# Reading a nanobody interface with a PilZ domain-containing protein

The starting design is a 125-residue nanobody that sets all three CDR loops against strands and loops of its target, a PilZ domain-containing protein from the Rhizobium/Agrobacterium group. Every structure and binding verdict here comes from computation, not experiment.

Target sequence: MRTLKAARIILKSGFSTFNCIVKNISASGAKLTGDNFLELPDEFDLLLDGGKKVHCVVRWRKISEIGVEFA

Starting nanobody: QVQLQESGGGLVQAGGSLRLSCAASGRTSSILEMGWFRQAPGKEREFVAAIELYRGKTKYVDSVKGRFTISRDNSKNTVYLEMNSLKPEDTAVYYCGAADIITPGDTSPEVYDYWGQGTQVTVSS

The predicted pose of the binder on its target:
Amino acid sequence: MRTLKAARIILKSGFSTFNCIVKNISASGAKLTGDNFLELPDEFDLLLDGGKKVHCVVRWRKISEIGVEFA
Amino acid sequence: QVQLQESGGGLVQAGGSLRLSCAASGRTSSILEMGWFRQAPGKEREFVAAIELYRGKTKYVDSVKGRFTISRDNSKNTVYLEMNSLKPEDTAVYYCGAADIITPGDTSPEVYDYWGQGTQVTVSS
């Protein structure tokens, strides 16, 4: 399902967050867009609009997009 | 629109060392990963090593771990393969590849969009 909703990436440390846009989302994963994705780790948490937090595993990354699978 | 130029190949005795270089030119701003593959006569091109240009994360085929080191110099758009303790089975044409996508766990040559012409490495016994 296509969406253009804001979300936050939360790193393992819990002290660093990054804004992103959820471009597509399904039960199993999402495509995220934003800036400065190049140095993100291969796993992180995603805080969705409405307060839900999901664990993400990166399946692919490009300059300004990443594809994640929910774990 | 990306050109890759390998250098540093040659003939070396077993146990010796070589350092390969791969310089990227052209529209390099989207390149996220560069790597080395090798092809011996009659064999498929096989993965050797790769490095992510921004995170510096490296991958190696098991047969070269501890002997080969991949590194990068982003100011020169160049990656290096330092090859130590060379064996006759390392003999191959070494190709540099570059990709605009990182797929963790995938070392297939099909992920790489750009290739150099190759440089010969020959290890004599």

Numbering runs sequentially along each chain, not by an antibody scheme. In CDR1, Leu32 rests on target Leu38, Lys62 and Ile63. In CDR2, Tyr54 also meets Leu38, while Arg55 and Lys57 form salt bridges with target Asp42. In CDR3, Ile101 and Ile102 lie along target Trp60, Arg61 and Lys62. This design is the current lead until a mutant surpasses it.

## Leu32→Ile + Ile102→Ala

Problem: Leu32 touches target Leu38, Lys62 and Ile63; Ile102 packs against target Arg61, their backbones hydrogen-bonded. Is this mutant likely to gain or lose affinity?

Solution: Likely neither, so the lead stays. Those contacts persist, and binder Thr103 and Pro104 settle against target Trp60 and Asp42, respectively. Alanine may suffice because a backbone bond needs no large side chain.

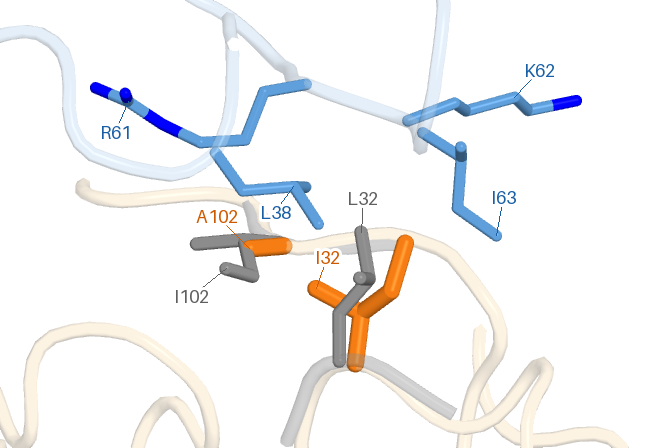
Leu32→Ile + Ile102→Ala, with old side chains gray, new ones orange, and target Leu38, Arg61, Lys62 and Ile63 blue. Dashes in these pictures mark polar contacts in a single prediction; the text goes by what most predictions agree on, which may be fewer bonds.

## Arg55→Met

Problem: Arg55 bridges to target Asp42, hydrogen-bonds to the Leu40 backbone and touches Glu39, though it sits near positive Arg61. If we substitute methionine, do we lose affinity?

Solution: Yes, predicted affinity falls sharply, and no reliable binding pose emerges. Methionine cannot make those polar interactions, though their loss may not be the whole explanation.

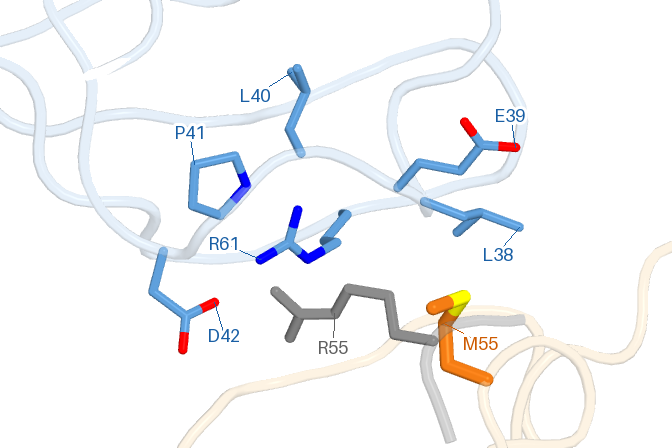
Arg55→Met beside target Glu39, Leu40, Asp42 and Arg61.

## Ser29→Arg + Asp100→Pro + Pro104→Arg

Problem: Ser29 only grazes target Ile63, as Asp100 does Arg61 and Lys62, and Pro104 does Asp42 and Val58 through Trp60. True or false: these mutations would cost some binding.

Solution: False; predicted binding is retained, and the lead stands. Arg29 and Pro100 remain peripheral. Arg104 gains a backbone hydrogen bond with target Arg59 and a salt bridge with Glu69, perhaps offset by repulsion from Arg59.

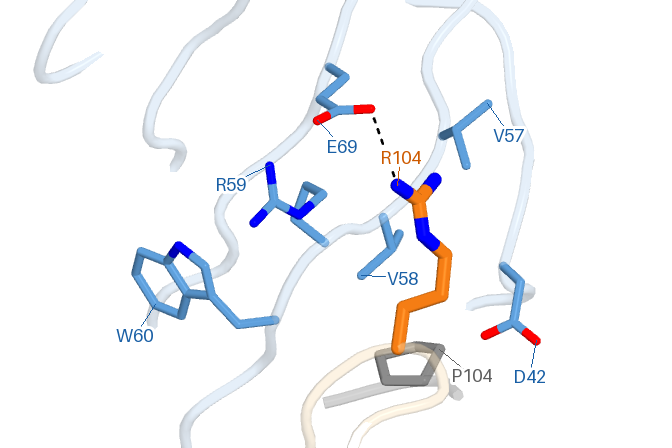
Pro104→Arg beside target Asp42, Arg59 and Glu69.

## Ile101→Asn

Problem: Ile101 lies against target Trp60 and Lys62. In the model, does asparagine tighten or loosen the complex?

Solution: It loosens the modelled complex, leaving the pose uncertain. A polar amide probably suits the tryptophan ring and lysine's hydrocarbon stem poorly.

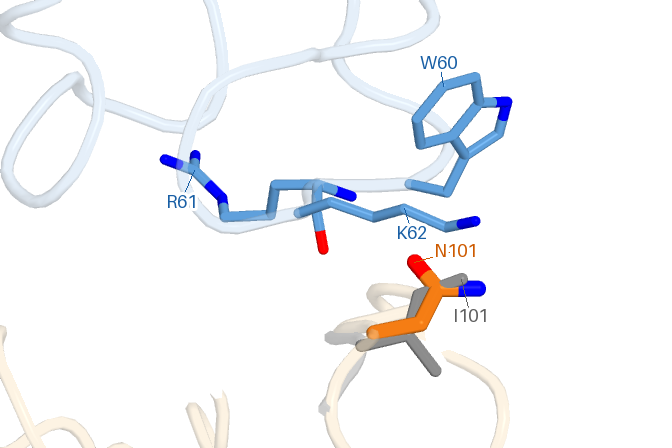
Ile101→Asn beside target Trp60, Arg61 and Lys62.

## Ile101→Val + Thr103→His

Problem: Ile101 contacts target Trp60 and Lys62, while Thr103 merely brushes Arg59 and Trp60. Is this mutant likely to gain or lose affinity?

Solution: It is likely to gain, and becomes the current lead. Val101 keeps both contacts, His103 packs against Trp60, and binder Pro104 meets target Asp42 and Val58, although binder Glu52 nears the like-charged Asp42. Fuller coverage of Trp60 may help, but neither mutation is tested alone.

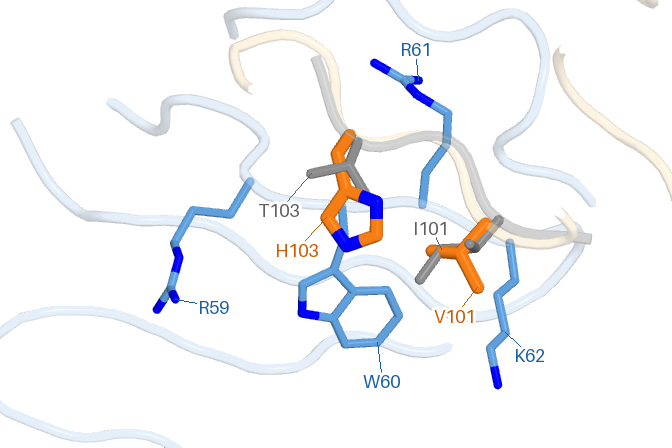
Ile101→Val + Thr103→His beside target Arg59, Trp60 and Lys62.

## Tyr54→Trp + Pro104→Ala

Problem: Tyr54 leans on target Leu38, and Pro104 on Asp42 and Val58. If we make both mutations, do we lose affinity?

Solution: Yes, computed affinity falls. Trp54 still reaches Leu38, while Ala104 trades proline's contacts for packing and a backbone hydrogen bond with target Arg59. Either that trade or tryptophan's bulk could be responsible.

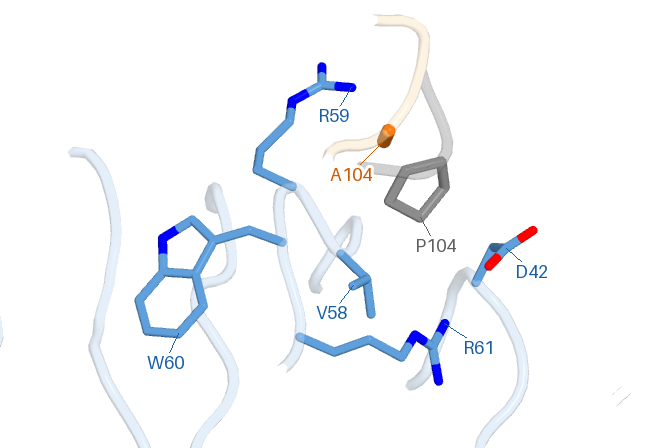
Pro104→Ala beside target Asp42, Val58 and Arg59.

## Ile31→Leu + Glu110→Ser + Val111→Leu

Problem: Ile31 in CDR1 and Glu110 and Val111 in CDR3 have no lasting target contact. True or false: these mutations would weaken binding.

Solution: False; binding is expected to hold, and the lead is unchanged. The replacements also stay off the target, which probably explains the indifference.

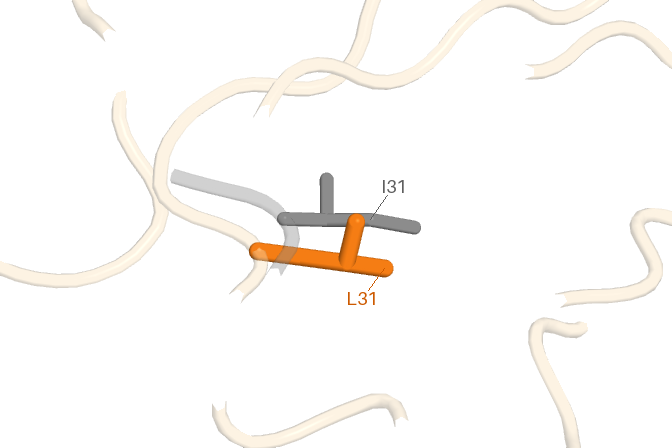
Ile31→Leu, with no target residue near enough to draw.

## Arg55→Ile

Problem: In the current lead, Arg55 touches target Leu38 and Glu39 and bonds to Leu40 and Asp42. Does isoleucine tighten or loosen the modelled complex?

Solution: Neither; predicted binding is about the same, and arginine stays. Ile55 touches only Glu39, so arginine's polar bonds appear dispensable here. The contacts do not explain why isoleucine is tolerated when methionine, in the starting design, is not.

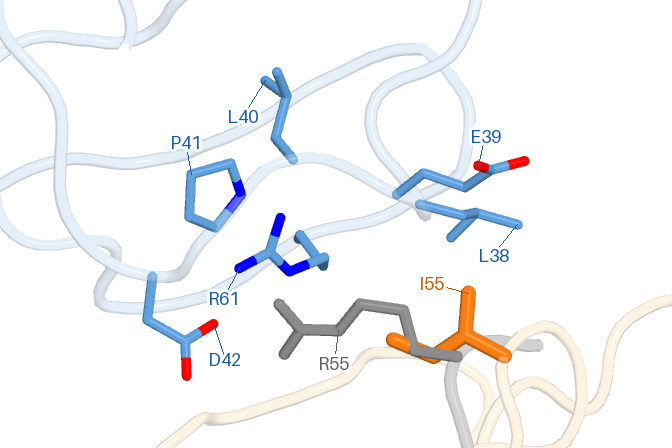
Arg55→Ile beside target Leu38, Glu39, Leu40 and Asp42.

## Tyr54→Arg + Lys57→Gln + Pro104→Tyr

Problem: Tyr54 meets target Leu38, Lys57 pairs with Asp42, and Pro104 rests on Asp42 and Val58. Is affinity likely to rise or fall?

Solution: It is likely to fall. Arg54 keeps Leu38, and Tyr104 covers target Val58 through Trp60, hydrogen-bonding to Arg61 and the Arg59 backbone. However, Gln57 loses the salt bridge and binder Arg55 loses its packing, which may outweigh those additions.

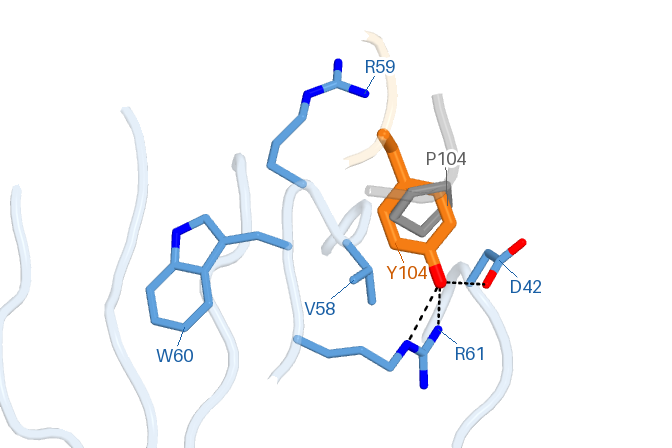
Pro104→Tyr beside target Val58, Arg59, Trp60 and Arg61.

## Arg55→Leu + Pro104→Phe

Problem: Arg55 and Pro104 both engage target Asp42, from different loops. If we make both mutations, do we lose affinity?

Solution: Yes, predicted affinity drops steeply. With no dependable pose to inspect, the loss cannot be traced to either mutation.

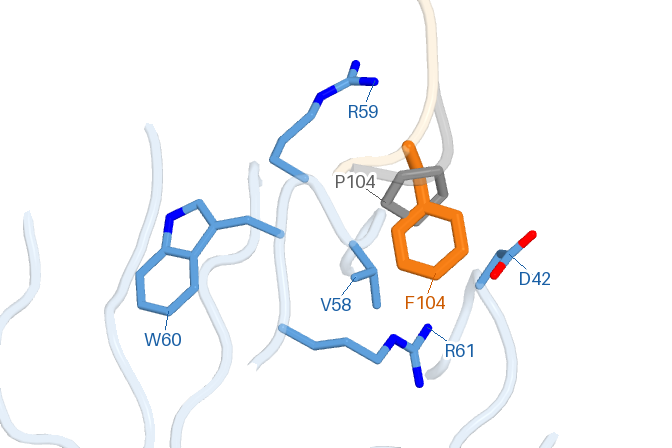
Pro104→Phe beside target Asp42, Val58 and Trp60.

## Tyr54→Lys + Arg55→Lys

Problem: Both binder residues touch target Leu38, and Arg55 also engages Glu39, Leu40 and Asp42. True or false: two lysines would cost some binding.

Solution: True, much of the predicted binding is lost. Lys54 keeps Leu38, but Lys55 only skims it and makes none of arginine's bonds. Positive charge alone seems insufficient, though either mutation could contribute.

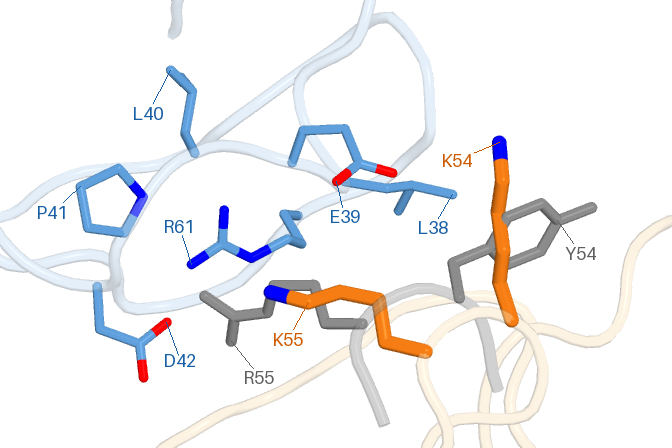
Tyr54→Lys + Arg55→Lys beside target Leu38, Leu40 and Asp42.

## Val101→Trp

Problem: Val101 sits against target Trp60 and Lys62. In the model, does tryptophan tighten or loosen the complex?

Solution: It greatly loosens the modelled complex. Trp101 keeps Lys62 but loses Trp60, although binder Leu32 regains target Ile63. The large ring probably cannot fit where valine and isoleucine do.

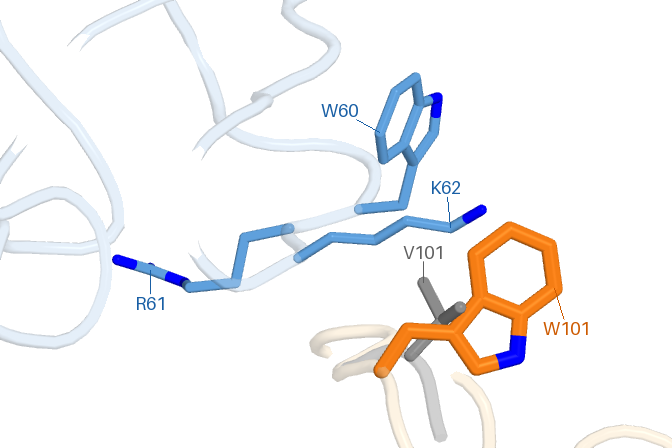
Val101→Trp beside target Trp60, Arg61 and Lys62.

## Arg55→Pro + Ile102→Arg + Pro104→Ala

Problem: Arg55 and Pro104 contact target Asp42, and Ile102 pairs with target Arg61. Is this mutant likely to gain or lose affinity?

Solution: It is likely to lose heavily, and the model cannot place it convincingly. Proline might distort CDR2, or Arg102 might repel Arg61, but the effects cannot be separated.

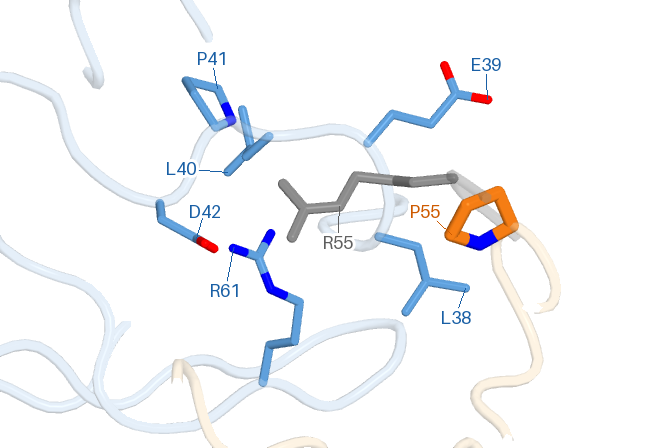
Arg55→Pro beside target Glu39, Leu40 and Asp42.

## Gly105→Tyr

Problem: Gly105, in CDR3, makes no consistent target contact. If we substitute tyrosine, do we lose affinity?

Solution: No, we are predicted to gain it, and this mutant becomes the current lead. Tyr105 packs against target Asp42 and Val57, probably extending the interface over surface that glycine cannot reach.

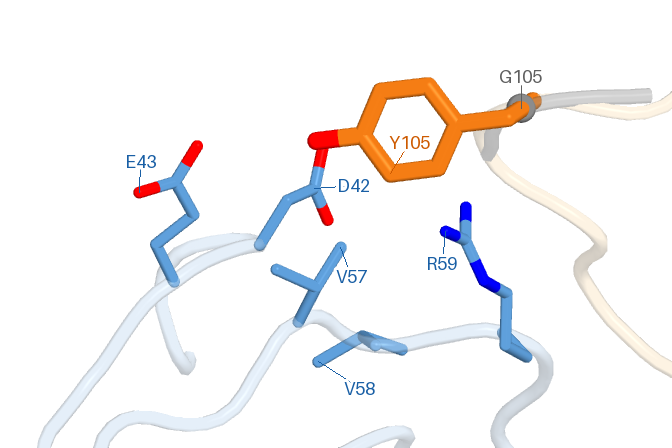
Gly105→Tyr beside target Asp42, Glu43 and Val57.

## Tyr54→Ala + Val111→Leu + Tyr112→Phe

Problem: Tyr54 touches target Leu38, while Val111 and Tyr112 lie outside the interface. True or false: these mutations would weaken binding.

Solution: False; computed binding improves, and all three enter the current lead. Ala54 still touches Leu38, the other two remain uninvolved, and binder Arg55 loses target Glu39. These contacts do not explain the gain.

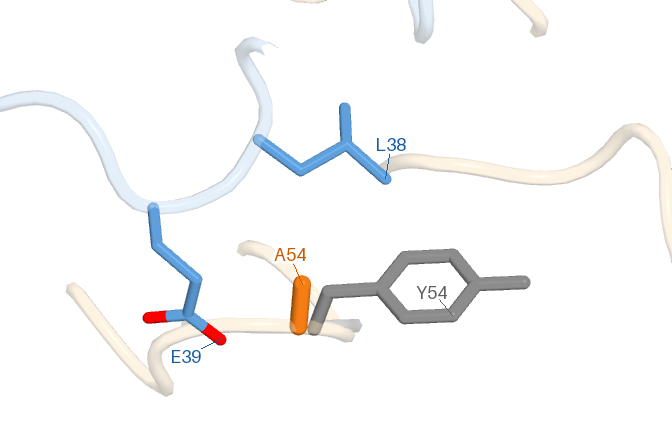
Tyr54→Ala beside target Leu38 and Glu39.

## Leu32→Asp + Ile102→Phe + Tyr105→Leu

Problem: Leu32 contacts target Leu38, Lys62 and Ile63; Ile102 meets Arg61; Tyr105 covers Asp42 and Val57. Do these mutations tighten or loosen the modelled complex?

Solution: They loosen it severely in the model, leaving no trustworthy pose. Placing a charge against Leu38 and Ile63 is a plausible cause, though the other mutations may contribute.

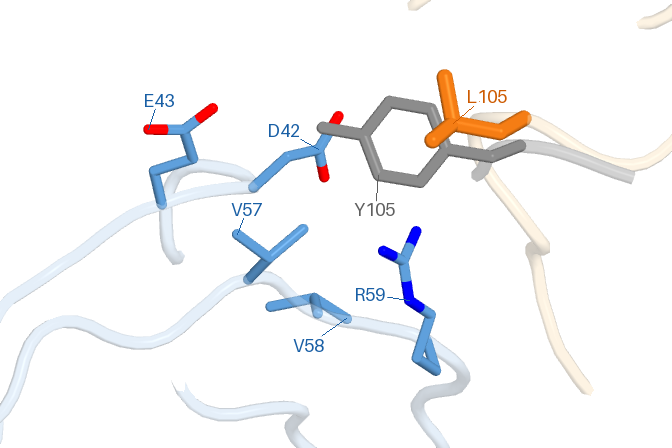
Tyr105→Leu, laid onto the earlier design's pose, beside target Asp42 and Val57.

## What this target wants

The best design carries Tyr54→Ala + Ile101→Val + Thr103→His + Gly105→Tyr + Val111→Leu + Tyr112→Phe. Its interface is confidently modelled, and it is predicted to bind far better than the start.

Final nanobody: QVQLQESGGGLVQAGGSLRLSCAASGRTSSILEMGWFRQAPGKEREFVAAIELARGKTKYVDSVKGRFTISRDNSKNTVYLEMNSLKPEDTAVYYCGAADVIHPYDTSPELFDYWGQGTQVTVSS

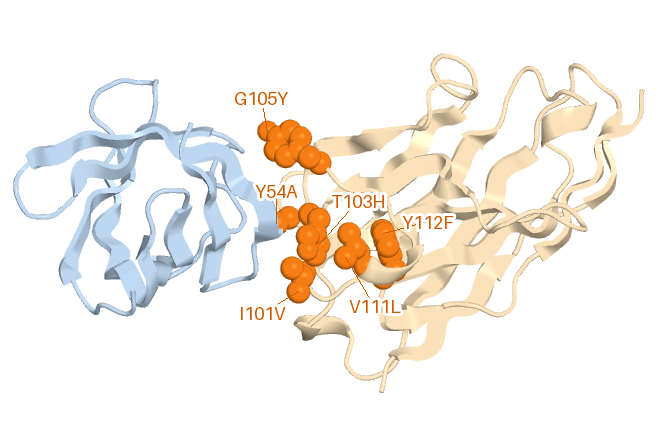
The final complex, with the target pale blue, the binder pale orange and mutated side chains as orange spheres.

The predictions favor a CDR3 that follows the target's strand from Val57 to Arg61. That means a compact hydrophobic residue at binder position 101, a backbone hydrogen bond from 102, histidine at 103 against target Trp60, and Pro104 and Tyr105 over target Asp42. Elsewhere in the binder, they favor an aliphatic residue at 32 and keeping Arg55 and Lys57 paired with Asp42, although isoleucine is tolerated at 55. Alanine suffices at 54.

They disfavor asparagine or tryptophan at 101 and methionine at 55. Mutants with leucine, lysine or proline at 55, or aspartate at 32, also fare badly, though always alongside other mutations. Extra bonds are no guarantee: no mutant that adds a backbone hydrogen bond to target Arg59 improves predicted binding.